The target was a resolvase/invertase-type recombinase catalytic domain-containing protein from Erysipelotrichaceae.

Target sequence: MKKFFVKRFLTVRFRKERKSFLKEERVVENQSRAWIHCRVSTESNRYLLHYQEKRLMSYCESENLKVVGVTKEVGLGKGPREYYISTIATIIRRKEIDYLVLYDWTRLLIFKDLYMEFKLFCEMYGVEIIDLSEI

Starting minibinder sequence: QLSAIQKIFENSGIKLFKSKDNYVLAVKDENGKYIAVIRSRKTGEKLEPESVEIEGDKITLKTKDGKIFKLNRYRYSQ

All structures and binding effects here were computed rather than measured, and should be read as predictions.

## Variant 1

Under A4L, F9W and L16T, predicted binding was far worse. On the binder's helix, L4 added target I85, while W9 exchanged target L120 for E117 and F118. T16, on the first strand, lost target E117. The binder shifted, possibly to accommodate the bulky tryptophan, and the starting design remained the parent sequence.

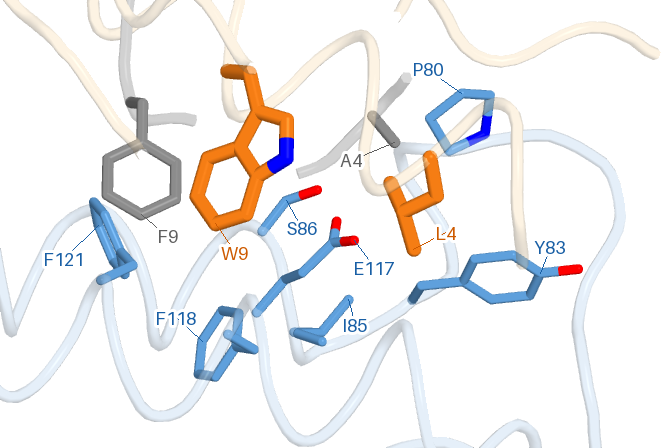
F9W and A4L near target I85, E117, F118 and F121, with old side chains gray, new ones orange and target residues blue. Each close-up shows one of several predicted models, with close polar atoms joined by dashes; some don't hold up in repeat predictions, and the text doesn't count them.

## Variant 2

Upon F9E and L25P, the complex was predicted to form far less readily. The binder could not be placed reliably. Its F9 had rested against target L120 and F121, and its L25 against target M124. A charge facing that hydrophobic patch, or a proline disrupting the second strand, could have been responsible.

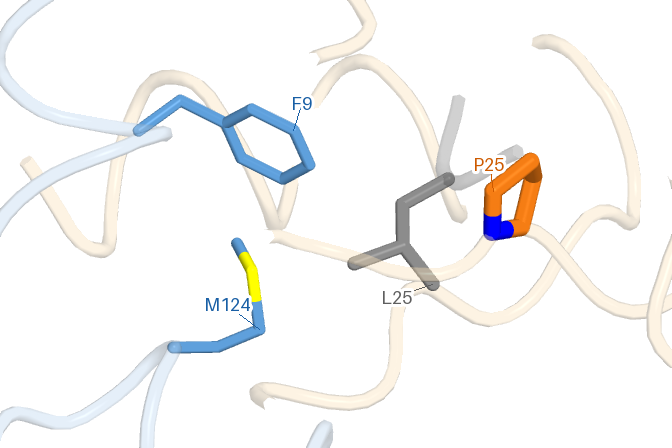
L25P overlaid on the parent's pose, near target F9 and M124.

## Variant 3

The modelled interface after F9L, L16F and K28G was plausibly much less stable. No dependable binding arrangement emerged, so new contacts could not explain the result. Losing the ring that met target L120 and F121, adding bulk beside target E117 and loosening a strand with glycine were all possible causes.

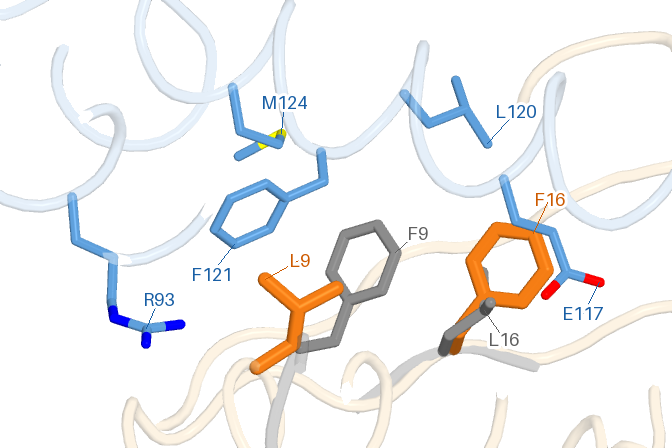
F9L and L16F overlaid on the parent's pose, near target E117, L120 and F121.

## Variant 4

Here Y23M and V27K were examined, and predicted binding was enhanced. On the second strand, M23 kept tyrosine's contacts with target E117 and L120 and added M116, perhaps because a flexible chain fitted the helical surface better. Binder position 27 left target F9 to lie against M124 and hydrogen-bond to Y125. The binder shifted, bringing its I14 and L25 onto target F121 and its V37 onto target L120. This variant became the parent sequence.

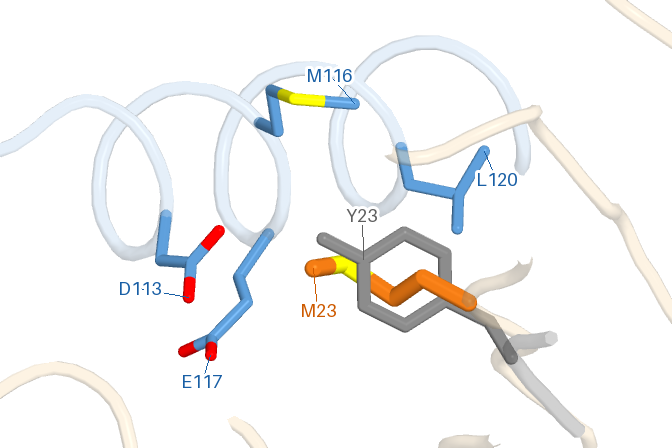
Y23M near target M116, E117 and L120.

## Variant 5

I5P, S12A and L25F probably made little difference to predicted binding. Binder P5 kept target L114 and exchanged P80 for I85 and L109, while F25 added target E117. A12 still touched target R93 but lacked serine's hydrogen bond. New packing may have offset the lost polar contacts, and the mutations were not kept.

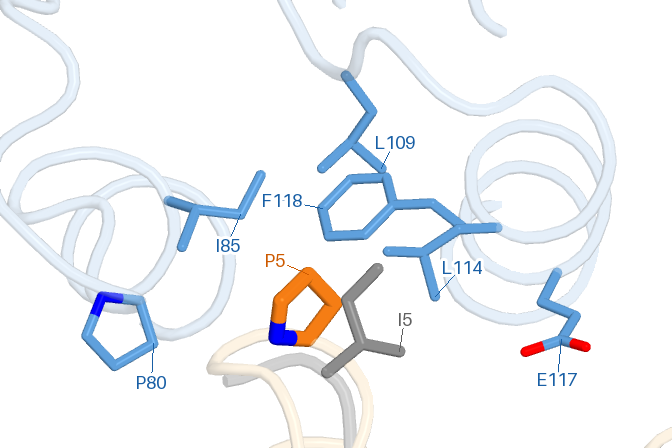
I5P near target P80, I85, L109 and L114.

## Variant 6

Under I8Y and M23H, computed binding was much worse. Binder Y8 retained target A89 and F121 but lost I85. H23 hydrogen-bonded to target D113, abandoning M116, E117 and L120. The new bond apparently could not replace the packing of the original nonpolar side chains.

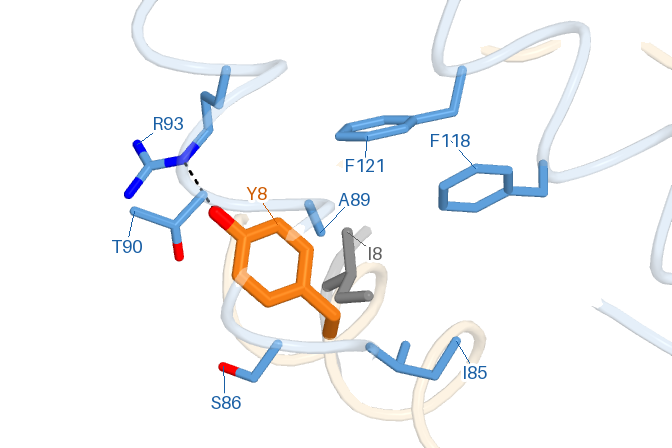
I8Y near target I85, A89 and F121.

## Variant 7

Upon I35V, V37N and K46E, the complex was expected to form less readily. On the third strand, position 35 stayed peripheral, while polar N37 kept target M124 but lost L120. Binder E46 placed a negative charge near target E123. Both lost hydrophobic contact and repulsion may have contributed.

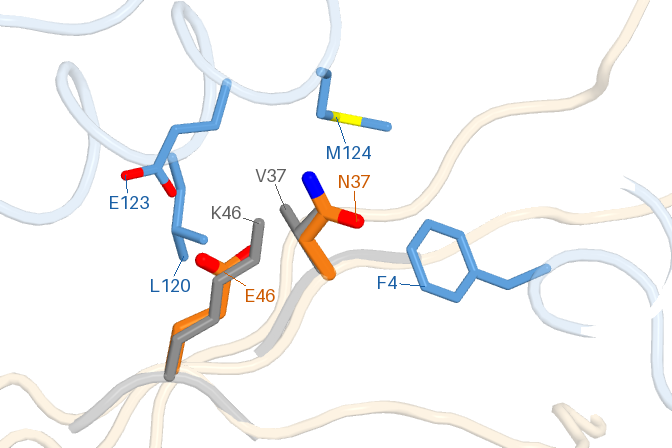
V37N and K46E near target L120, E123 and M124, with the parent overlaid on the new pose.

## Variant 8

The modelled interface after I14L, K18F and A26S was plausibly far less stable. Binder L14, in the loop after the helix, kept target F121 but lost M124. F18 lay against target E117 without lysine's salt bridge, and the bridge from binder R41 to target D113 also disappeared. S26 remained marginal, so the other mutations seemed likelier causes.

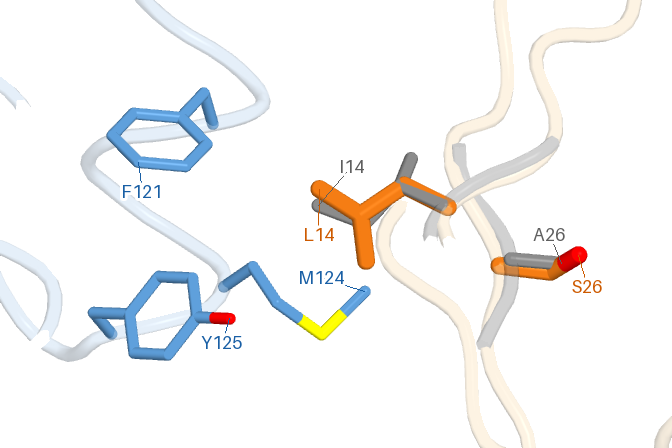
I14L and A26S near target F121, M124 and Y125.

## Variant 9

I14T and K18I were predicted to impair binding severely. The smaller, polar T14 only grazed target F121 and M124, where isoleucine had packed, and I18 could not pair with the charge of target E117. Polar links to target R93 and D113 also went, suggesting costs to both packing and electrostatics.

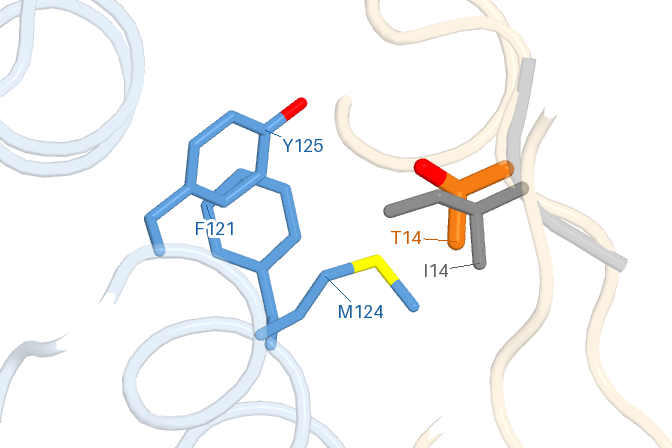
I14T near target F121, M124 and Y125.

## Variant 10

Under L16E, K18R and G44N, predicted binding was worse. Binder R18 preserved the salt bridge to target E117, and N44 gained contact with target M116. However, E16 put a carboxylate where leucine had touched E117, making repulsion a plausible cause. Binder R41 also lost its bridge to target D113.

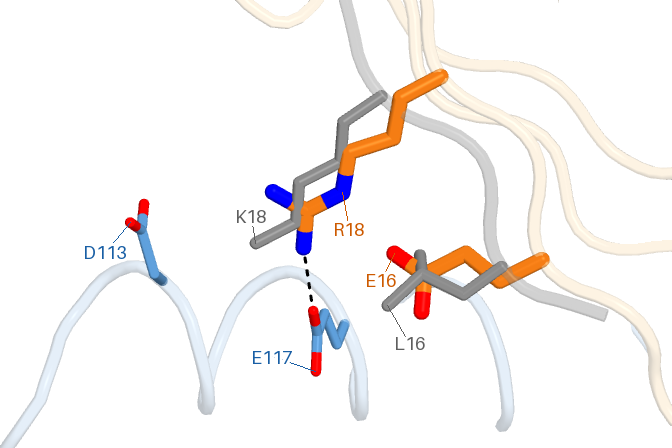
K18R and L16E near target D113 and E117.

## Variant 11

Upon I14W and V24M, the complex was predicted to form much less readily. Binder W14 kept target F121 and M124 and added packing and a hydrogen bond with Y125. Binder position 24 stayed peripheral, while K27 lost target M124. These contacts did not explain so large a decline.

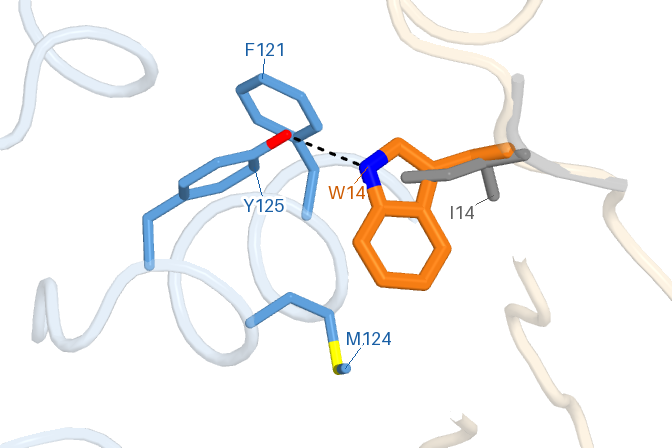
I14W near target F121, M124 and Y125, with the parent overlaid on the new pose.

## Variant 12

The modelled interface after L2A, A4I and N11E was plausibly more stable. Where alanine had touched target P80, the larger I4 reached E82 and I85. E11 formed a salt bridge with target R93, whereas asparagine had lacked a consistent partner, and A2 only brushed target L114. The helix seemed better anchored, though no mutation could be credited alone. This variant became the parent sequence.

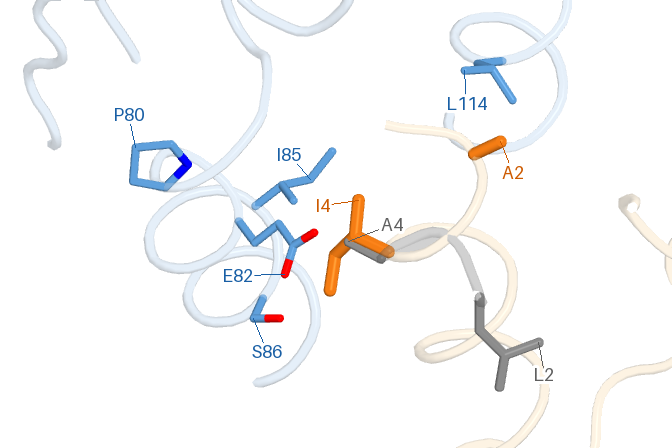
A4I and L2A near target P80, E82, I85 and L114.

## Variant 13

Upon I4A, K18E and M23F, the complex was expected to form far less readily. Binder A4 lost target E82 and I85. Reversing the charge at position 18 removed salt bridges to target D113 and E117, and F23 retained only L120 of methionine's target partners. A new bridge from binder K46 to target E123 apparently did not compensate.

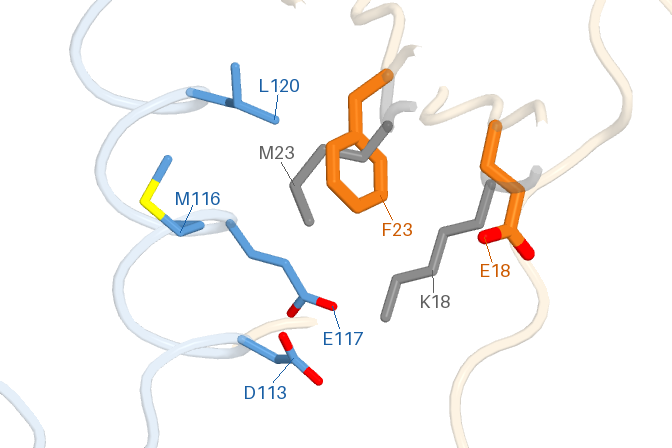
M23F and K18E near target D113, M116, E117 and L120.

## Variant 14

Here I5F, M23R and K46N were examined, and predicted binding was diminished. Binder F5 added target I85 and L114, and N46 hydrogen-bonded to target E123. R23 formed a salt bridge with target E117 but left M116 and L120, while binder K18 lost target D113. Methionine's packing may have been worth more than the gains.

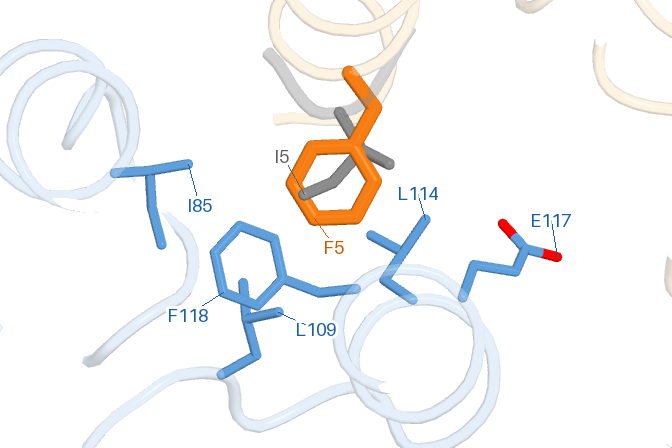
I5F near target I85, L109, L114 and F118.

## Variant 15

A2L, K27E and V37H were predicted to impair binding. Binder L2 found no lasting partner, E27 still met target M124, and H37 still met target L120 and M124. Binder M23 lost target L120. The contacts explained little, although histidine may have been too polar for this hydrophobic patch.

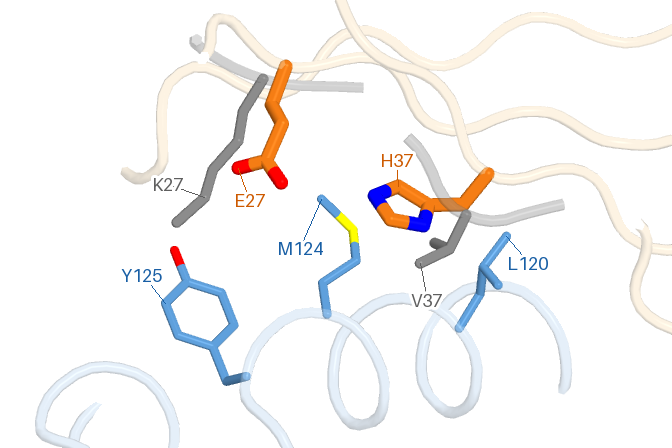
V37H and K27E near target L120, M124 and Y125.

## Variant 16

Under E11N, K27V and V37L, predicted binding was essentially unaffected. Binder N11 lost the salt bridge to target R93, V27 kept target M124, and L37 added target E123 while retaining L120 and M124. Neither E11 nor K27 appeared indispensable, although leucine may have masked their loss. The parent sequence was retained.

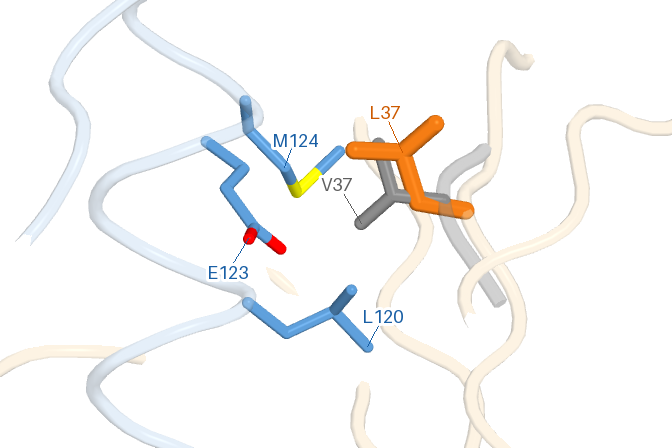
V37L near target L120, E123 and M124.

## Variant 17

Upon I8V, E11M and L16I, the complex was predicted to form about as readily. Binder V8 lost target I85 but kept A89 and F121, M11 gave up the bridge to target R93, and I16 stayed against target E117. Bridges to target D113 also vanished, suggesting that they were dispensable here. These mutations were not carried forward.

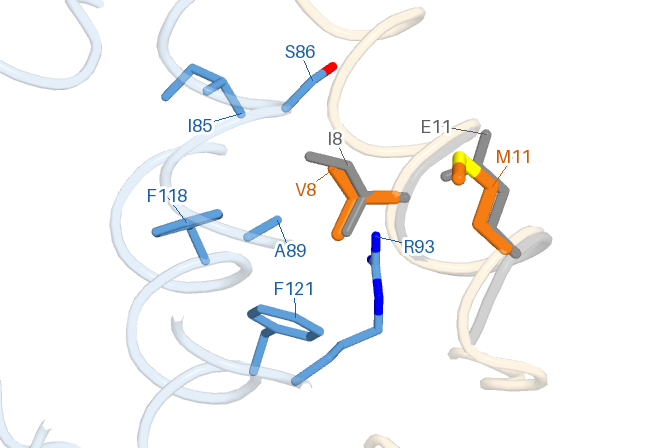
I8V and E11M near target I85, A89, R93 and F121.

## The resulting design

Variant 12 was the best design, carrying L2A, A4I, N11E, Y23M and V27K. Its predicted binding was far better than the starting design's, and its interface was modelled with confidence.

Final sequence: QASIIQKIFEESGIKLFKSKDNMVLAKKDENGKYIAVIRSRKTGEKLEPESVEIEGDKITLKTKDGKIFKLNRYRYSQ

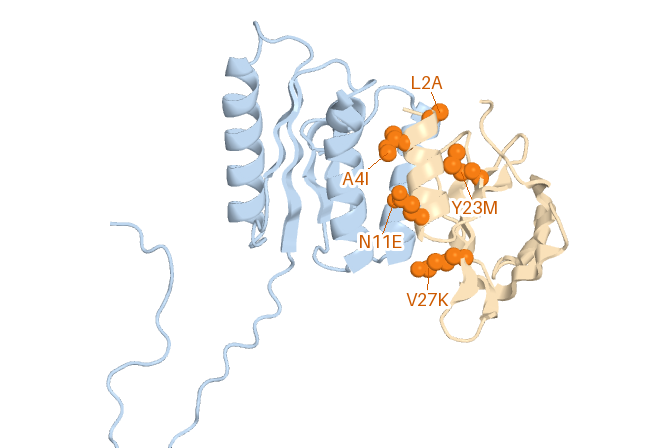
The final complex, with the target pale blue, the binder pale orange and side chains that differ from the start as orange spheres.

## What the predictions favored

Because mutations always came in groups, preferences at single positions remained inferences. The predictions favored a binder helix with hydrophobic I4, I5, I8 and F9 covering target I85, A89, L109, F118 and F121. Beside it, they favored I14 against target F121 and M124, flexible M23 across target M116, E117 and L120, a hydrophobic residue at 25, and aliphatic residues at 16 and 37. They also favored a positive charge at binder position 18, facing target E117, whereas the salt bridge to target R93 appeared optional.

The predictions disfavored variants that replaced binder F9 or I14, placed acids at 16, 18 or 46 near the target's own acids, or put proline in the second strand. Tyrosine at 8 and polar residues at 23 or 37 also accompanied poorer outcomes, and new hydrogen bonds did not rescue those variants that had lost methionine's packing.